Biochemist: The target is thymidylate kinase (dtmk-1) from Caenorhabditis elegans: MATDQKRGLLIVFEGLDRSGKSTQAKRLVESINKKSTESGDASSSPSAVLQAFPDRSSSIGKLIDQYLRKEIDMDEHALHLLFSADRFSKNQMIRDNIAKGIDVICDRYCYSGVAYSLAKGLPEQWVRSSDVGLPKPDAVLFFDVSPEVAAQRGGFGEERLETATIQQKVAAVMPTLRDDAYWKTVNADGDLDSVEKNVFRIYENLDREKPFESLEKI

The starting antibody Fv, numbered sequentially along each chain, is: VH: QITLKESGPTLVKPTQTLTLTCTVSGFSLSSFAVNWIRQPPGKALEWLGVIQSNGSTRYNAAFMSRLTITKDNSKNQVVLTMNNMDPVDTATYYCARKGFYGFGDYFDYWGQGTLVTVSS VL: DIQMTQSPSSLSASVGDRVTITCKASQDIYAWVAWYQQKPGKAPKLLIYDASNLETGVPDRFSGSGYGTDFTFTISSLQPEDIATYFCQQHNKYPWTFGQGTKLEIK

This is the structural model for those sequences.
Amino acid sequence: MATDQKRGLLIVFEGLDRSGKSTQAKRLVESINKKSTESGDASSSPSAVLQAFPDRSSSIGKLIDQYLRKEIDMDEHALHLLFSADRFSKNQMIRDNIAKGIDVICDRYCYSGVAYSLAKGLPEQWVRSSDVGLPKPDAVLFFDVSPEVAAQRGGFGEERLETATIQQKVAAVMPTLRDDAYWKTVNADGDLDSVEKNVFRIYENLDREKPFESLEKI
Amino acid sequence: QITLKESGPTLVKPTQTLTLTCTVSGFSLSSFAVNWIRQPPGKALEWLGVIQSNGSTRYNAAFMSRLTITKDNSKNQVVLTMNNMDPVDTATYYCARKGFYGFGDYFDYWGQGTLVTVSS
Amino acid sequence: DIQMTQSPSSLSASVGDRVTITCKASQDIYAWVAWYQQKPGKAPKLLIYDASNLETGVPDRFSGSGYGTDFTFTISSLQPEDIATYFCQQHNKYPWTFGQGTKLEIK
Repeated sequence: MATDQKRGLLIVFEGLDRSGKSTQAKRLVESINKKSTESGDASSSPSAVLQAFPDRSSSIGKLIDQYLRKEIDMDEHALHLLFSADRFSKNQMIRDNIAKGIDVICDRYCYSGVAYSLAKGLPEQWVRSSDVGLPKPDAVLFFDVSPEVAAQRGGFGEERLETATIQQKVAAVMPTLRDDAYWKTVNADGDLDSVEKNVFRIYENLDREKPFESLEKI
Repeated sequence: QITLKESGPTLVKPTQTLTLTCTVSGFSLSSFAVNWIRQPPGKALEWLGVIQSNGSTRYNAAFMSRLTITKDNSKNQVVLTMNNMDPVDTATYYCARKGFYGFGDYFDYWGQGTLVTVSS
Repeated sequence: DIQMTQSPSSLSASVGDRVTITCKASQDIYAWVAWYQQKPGKAPKLLIYDASNLETGVPDRFSGSGYGTDFTFTISSLQPEDIATYFCQQHNKYPWTFGQGTKLEIK
């Protein structure tokens, strides 16, 4: 398949539940693919793909899904490693898409995995080590939403990790993972169209000339 | 309350090394980048360099041979060192925090600045 | 390096007037422009980032617009406390660069 000779970007969307991040990830993928078609790139391949973590349709993701829906229980160390394994199961797919010039938009990544496990009290060094070697994001878009705006949104409290207590602990941990060299904070309190415009402005300006790297630490 | 404050000598002789300390409060150096900017009297602001939350640095090419920025997260301090000072380096020196939202470095909080005069 | 050229270099206006300052970048910087107010002997104060986003606590008489290379900063109704020098700054690409400033005075 012929491309424009530039590599794809790995872009990770992180944020608390009800931050609007999943909606924005879908909108960004749609916007990239729509503009690619309009520019006359006659490829049969998409210009961007969405990858959610956990991938609940995979063998690993089905076990995670059963845990999240309260159908099974498991040791917290085992769960942490299972989330990490789910991400590594997509490692080659991500690298292949980037090499082909296809952007990969991840809805959650290792930062969610680390933050939830630290919030549960697991040992920090152990928690951070399991995802070392994953592809390094070109950017992490962290969706910052006020508690007031988050409270007005639905779809909360039905799964195991969707309690206010867990979310509060995750909110305290996430800033400790920030590296503003590639983390971009997005103000998610605005309406969806305004947030979408800001997200796309950030996307347009990411550097494709920088080497694609692997995570050496988290 | 977010604050930054520059401290150090106000008079330096030519060829000497300038050391300025930026002490911050109300935010973590492990989460935010801090930049150094100077303003020669009556002239435009000049960006000198940045130290990022992870400790990596970037310098303006015009100054990079003479410039070092370091930090100590536990002391809330960012240190600018500039070697081989010259009278043209006379300026007010500011430290500033990288803005919280968006792309690139714009500066949402500034120190009050310290005037450094370089003369014999 | 990206050069930022402001116009005018100085400006005199009456209270209540609409004031406009422009800034031109030497290359495309998309929307990545900030605007600052600097009063004599003080540090710059951020007013606007991303060309049009008003910083928290800044009065809504201040506004910005533009995309690409041409940017505009506006005070819709000039107040006496707005006497200052105003600067644009690009935040698209290292090194970060500033306009030379526009000195604003009240008649």

Structural biologist: Nothing here is measured in a lab; structures and effects alike are computed predictions.

Biochemist: Does VH Q52F+F100N gain or lose affinity compared with the start?

Structural biologist: It loses a great deal of predicted affinity. Originally, VH Gln52 rests against target Ala181, and VH Phe100 against target Arg178 and Thr185. The variant has no reliable pose, so contacts can't assign blame. The start remains the template, our best design so far.

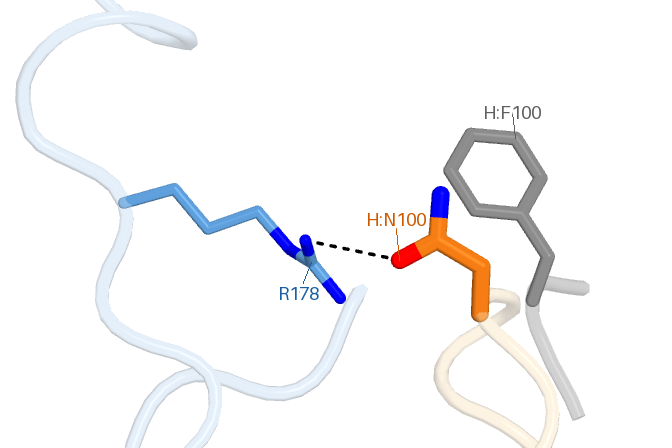
VH F100N near target Arg178, with the old binder overlaid on the new pose, the old side chain gray, the new orange and the target blue. Throughout, dashed lines are the polar contacts of just the one model drawn; the text goes by what most predictions agree on, which may be fewer bonds.

Biochemist: Any binding penalty from VH Q52H+S53H?

Structural biologist: Yes, a large predicted penalty. VH Ser53 hydrogen-bonds to the backbone of target Asp180, and a bulky histidine may not fit there. But this design can't be placed confidently either, and either swap could be responsible.

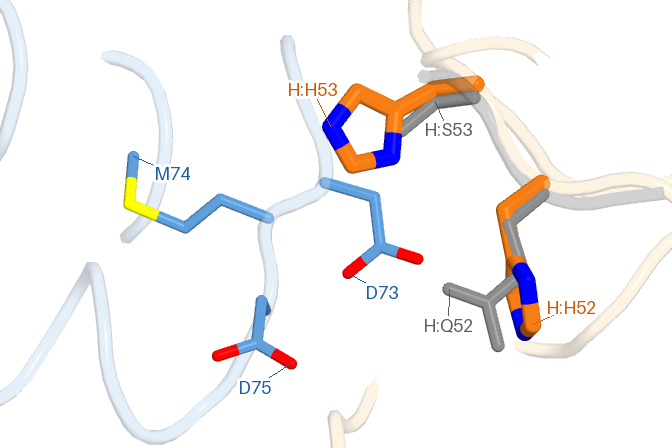
VH Q52H+S53H near target Asp73, Met74 and Asp75, with the old binder overlaid on the new pose.

Biochemist: How does VH F32Y+Q52Y affect the thermodynamic favourability of binding?

Structural biologist: It goes up in the prediction, making this the template. VH Phe32 only grazes target Arg178 and Asp180, whereas tyrosine settles against that arginine. VH Tyr52 keeps glutamine's contact with target Ala181, perhaps covering it better. Their contributions can't be separated.

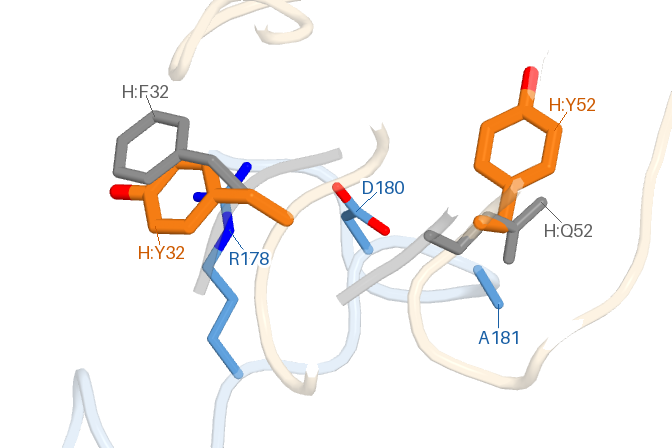
VH F32Y+Q52Y with target Arg178, Asp180 and Ala181.

Biochemist: How does VH F100Y+F103W stack up against the template?

Structural biologist: Ahead on predicted binding, so both swaps stay. VH Tyr100 retains target Arg178 and Thr185 but leaves Asp144. VH Phe103 touches target Ile202 and Asn205; tryptophan also reaches Lys184 and Leu206, plausibly burying more nonpolar surface. VL Asn92 gains a hydrogen bond to target Asn205 too.

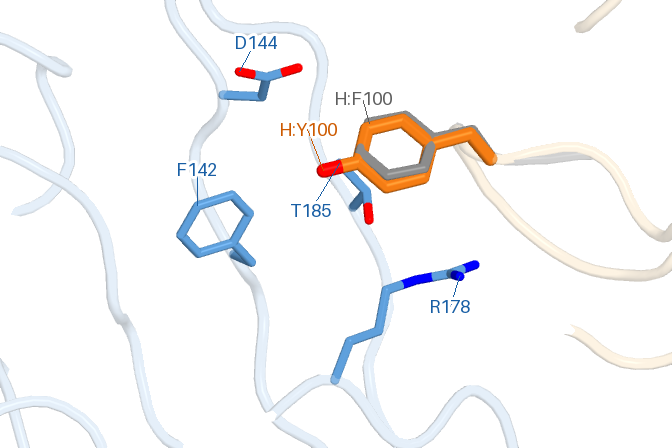
VH F100Y with target Phe142, Asp144, Arg178 and Thr185.

Biochemist: Does VH G102A gain or lose affinity?

Structural biologist: It is predicted to lose heavily, so glycine stays. VH Gly102 makes a backbone-to-backbone hydrogen bond with Thr185 on a target strand. Alanine yields no trustworthy pose; I infer that this close approach can't accommodate a methyl group.

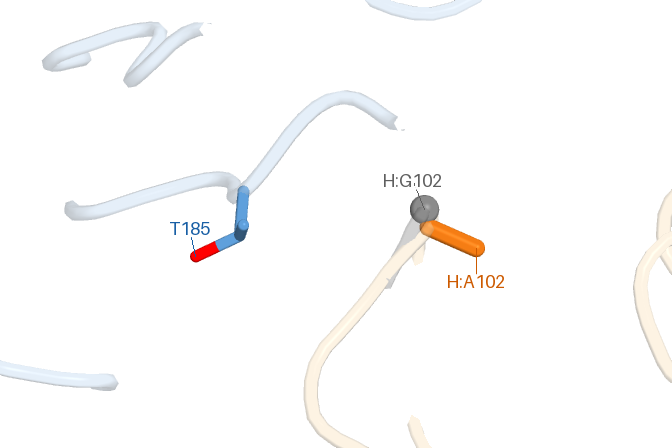
VH G102A with target Thr185.

Biochemist: Any binding penalty from VL A31E+Y49L?

Structural biologist: Yes, a predicted penalty, so neither is kept. VL Glu31 adds a salt bridge to alanine's contact with target Arg201, while VL framework position 49 has no consistent target contact either way. Some contacts form elsewhere, but VH Ser31, Tyr52 and Ser53 each lose one with the target's 178–181 loop, which may outweigh the charge pairing.

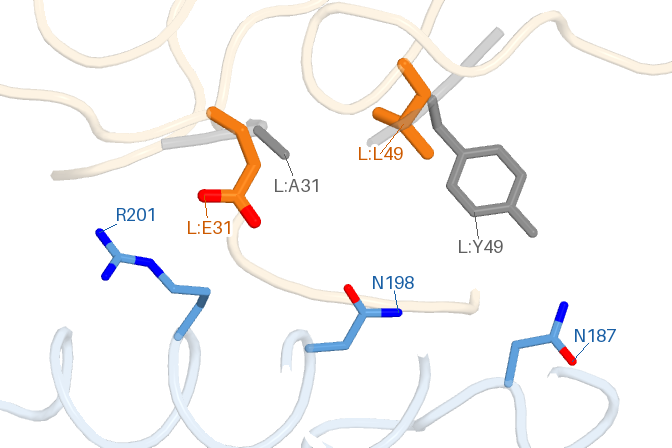
VL A31E+Y49L with target Asn187, Asn198 and Arg201.

Biochemist: What does VH Y32K + VL A31D do to the favourability of binding?

Structural biologist: It probably goes down, as modelled, so the template stands. VL Asp31 trades alanine's packing for a salt bridge with target Arg201. VH Tyr32 brushes target Arg178 and Asp180 in this template; lysine brushes only the latter. VH Ser31 and Ser53 lose hydrogen bonds to that loop, though VH Tyr100 gains some with the target.

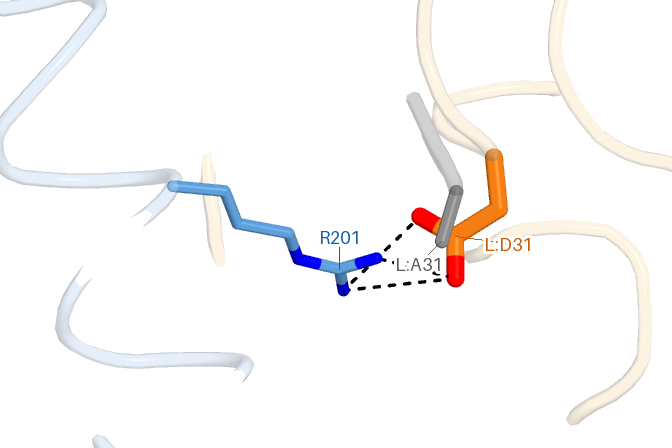
VL A31D with target Arg201.

Biochemist: How does VH W103M compare with the template?

Structural biologist: Behind it on predicted binding. Of tryptophan's target partners, Lys184, Ile202, Asn205 and Leu206, methionine keeps only Asn205. A slim, flexible chain apparently can't replace the broad ring.

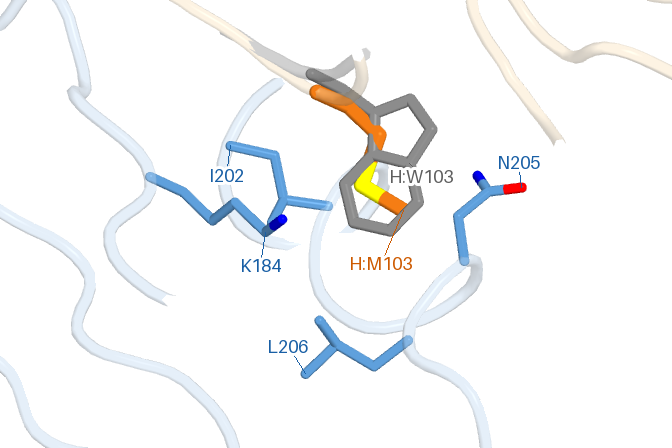
VH W103M with target Lys184, Ile202, Asn205 and Leu206.

Biochemist: Does VH A33G + VL A31D gain or lose affinity?

Structural biologist: It gains predicted affinity and becomes the template. VH Gly33 preserves alanine's backbone hydrogen bond to target Asp180, and VH Lys98 now lies against that aspartate. VL Asp31 again pairs with target Arg201, which VL Tyr30 also contacts. Removing the methyl may ease the fit, but neither swap is isolated.

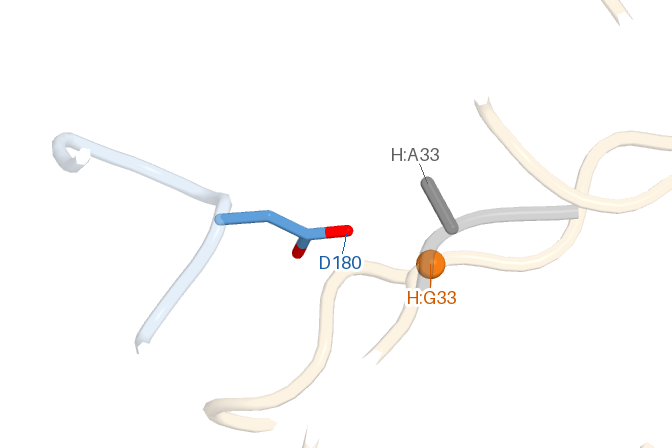
VH A33G with target Asp180.

Biochemist: Any binding penalty from VH W103I?

Structural biologist: Yes, a large one in the prediction, so tryptophan stays. Isoleucine holds target Lys184 and Ile202 but misses Asn205 and Leu206, and VH Tyr100 loses its backbone hydrogen bond to target Thr185. Being hydrophobic seems insufficient without the reach.

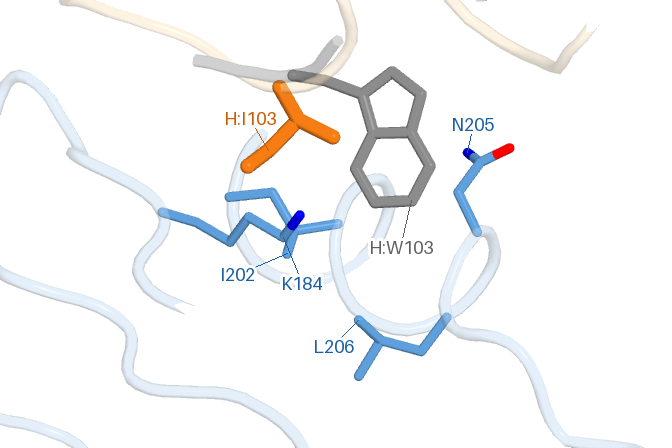
VH W103I with target Lys184, Ile202, Asn205 and Leu206.

Biochemist: How is the favourability of binding affected by VL W32Y?

Structural biologist: It is predicted to go up, and the swap joins the template. VL Trp32 leans on target Arg201 and Asn205, while tyrosine merely skims those and Ile202. The contacts don't explain this gain.

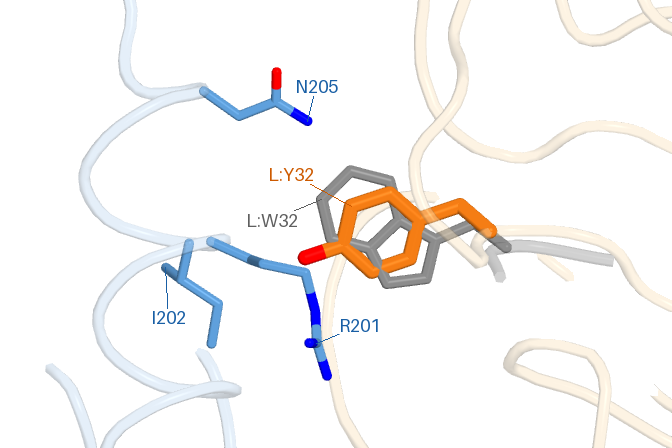
VL W32Y with target Arg201, Ile202 and Asn205.

Biochemist: How does VH W103I stack up on this template?

Structural biologist: Far behind on predicted binding. Isoleucine now keeps target Lys184 and Asn205 but loses Ile202 and Leu206, and the backbone bond from VH Tyr100 to target Thr185 disappears again. In both backgrounds, it covers only part of tryptophan's patch.

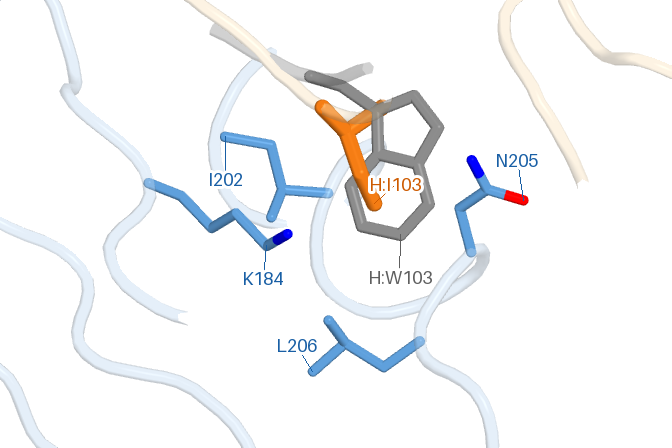
VH W103I beside target Lys184, Ile202, Asn205 and Leu206.

Biochemist: Does VH N54Y gain or lose affinity?

Structural biologist: Neither; predicted affinity is about the same, and the template stands. VH Asn54 touches and hydrogen-bonds to target Asp179. Tyrosine instead bonds to target Arg128 and the Thr176 backbone, lying along Leu177, Arg178 and Asp179. A wider footprint isn't automatically better.

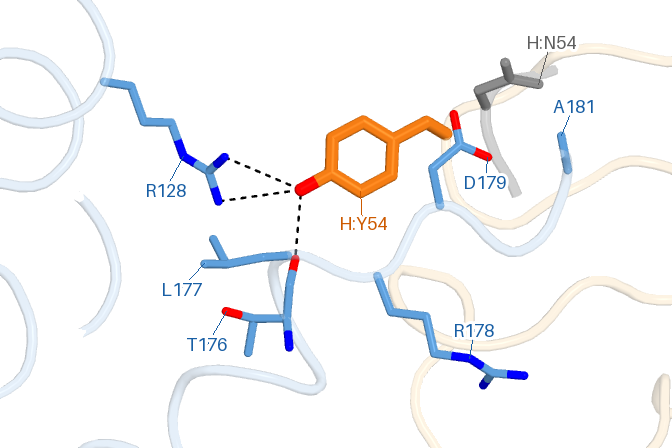
VH N54Y with target Arg128, Thr176, Leu177, Arg178 and Asp179.

Biochemist: Any binding penalty from VH N54S?

Structural biologist: None predicted, and no bonus either, so it isn't adopted. Serine reproduces asparagine's packing and hydrogen bond with target Asp179, suggesting that either small polar side chain serves.

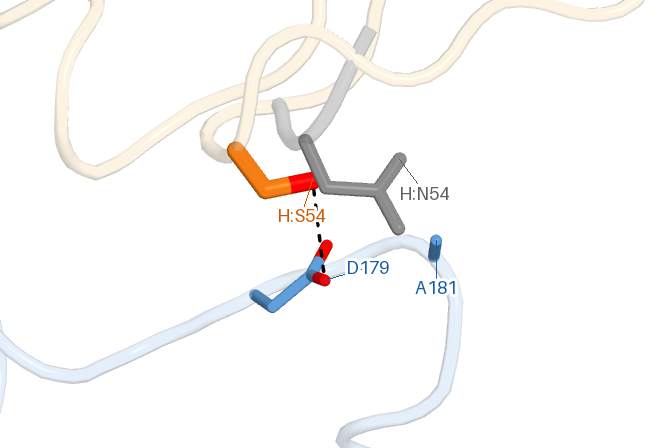
VH N54S with target Asp179 and Ala181.

Biochemist: How does VH N54G affect the favourability of binding?

Structural biologist: It rises slightly in the prediction, giving a new template. Glycine bonds to target Asp179 through its backbone, replacing asparagine's side-chain bond. VH Ser53 exchanges its bond to that aspartate for one to the target Arg178 backbone, but does so beside tyrosine and serine too. Glycine's conformational freedom may therefore be the difference.

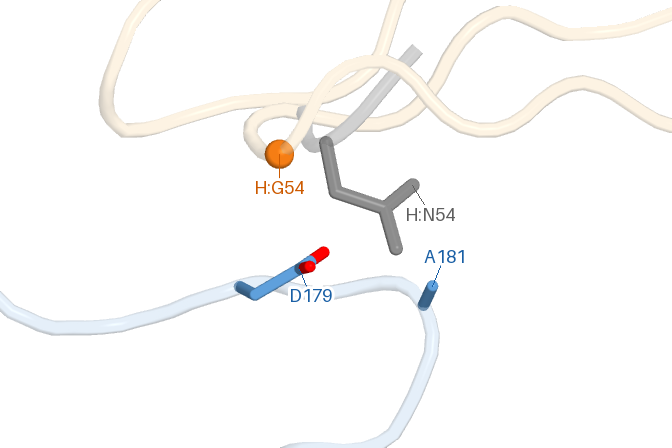
VH N54G with target Asp179 and Ala181.

Biochemist: Where does VH S53N + VL Y30H stand against the template?

Structural biologist: Behind it on predicted binding, so both are dropped. VH Asn53 still bonds to the backbone of target Arg178 and Asp180, but serine's other bonds to Asp180 give way to packing. VL His30 keeps tyrosine's contact with target Arg201 and loses Asn205. VH Tyr100 also loses its backbone bond to target Thr185.

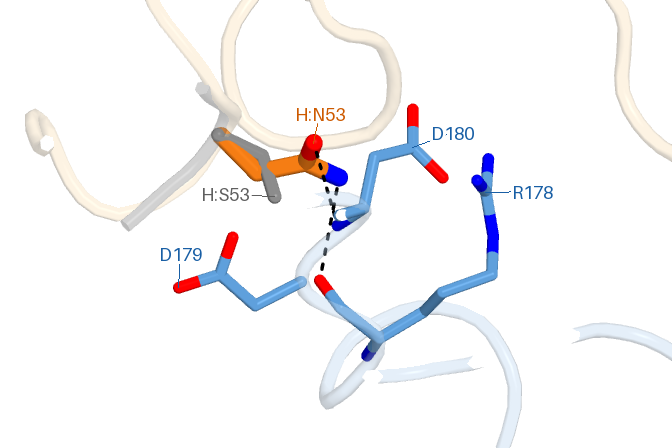
VH S53N with target Arg178, Asp179 and Asp180.

Biochemist: Does VL Y30W gain or lose affinity?

Structural biologist: Neither; modelled affinity is roughly conserved, so tyrosine stays. Tryptophan remains against target Arg201 and exchanges Asn205 for Glu204, apparently an even trade along the helix.

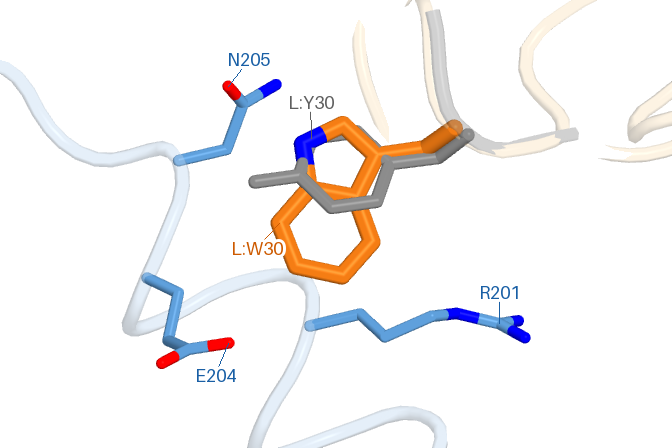
VL Y30W with target Arg201, Glu204 and Asn205.

Biochemist: Any binding penalty from VL Y30H alone?

Structural biologist: No real penalty or bonus is predicted, and the template is unchanged. Histidine gives up tyrosine's packing against target Arg201 and only grazes Asn205, so those contacts seem dispensable. That points to VH S53N as the likely liability in the earlier pair.

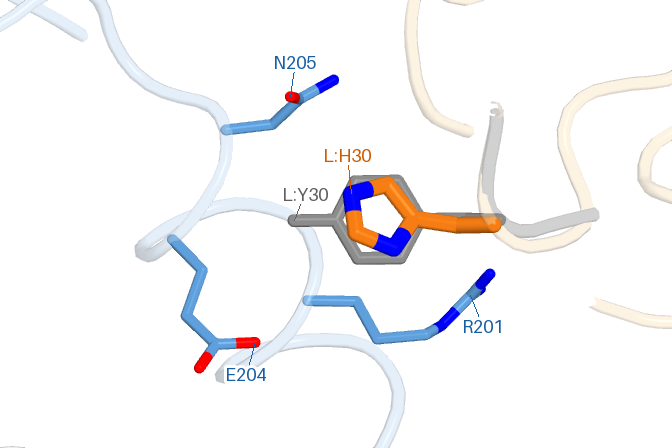
VL Y30H with target Arg201, Glu204 and Asn205.

Biochemist: Which design is best overall?

Structural biologist: The one carrying VH F32Y+A33G+Q52Y+N54G+F100Y+F103W and VL A31D+W32Y. It has a confidently modelled interface and is predicted to bind far better than the start: VH: QITLKESGPTLVKPTQTLTLTCTVSGFSLSSYGVNWIRQPPGKALEWLGVIYSGGSTRYNAAFMSRLTITKDNSKNQVVLTMNNMDPVDTATYYCARKGYYGWGDYFDYWGQGTLVTVSS VL: DIQMTQSPSSLSASVGDRVTITCKASQDIYDYVAWYQQKPGKAPKLLIYDASNLETGVPDRFSGSGYGTDFTFTISSLQPEDIATYFCQQHNKYPWTFGQGTKLEIK

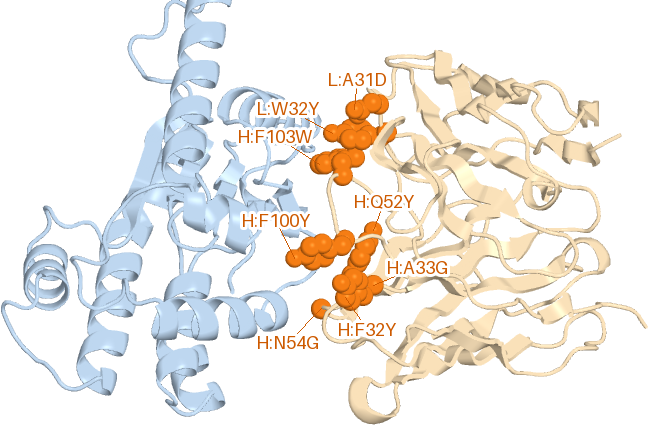
The final complex, with the target pale blue, the binder pale orange and side chains that differ from the start as orange spheres.

Biochemist: What does this target want from a binder?

Structural biologist: The predictions favour a central VH loop with Tyr100 and Tyr101 along the target strand around Thr185, Gly102 bonding to its backbone, and Trp103 spanning target Lys184, Ile202, Asn205 and Leu206.

At the target's 178–181 loop, they favour small hydrogen-bonding residues, VH Gly33, Ser53 and, marginally, Gly54, alongside VH Tyr32 and Tyr52. At the helix, they favour VL Asp31 opposite target Arg201, and tyrosine over tryptophan at VL 32. Several of these arrive in pairs, so their individual worth is uncertain.

VH 54 and VL 30 tolerate variety. The predictions argue against adding a side chain at VH 102, replacing VH Trp103 with an aliphatic residue and, probably, enlarging VH Ser53.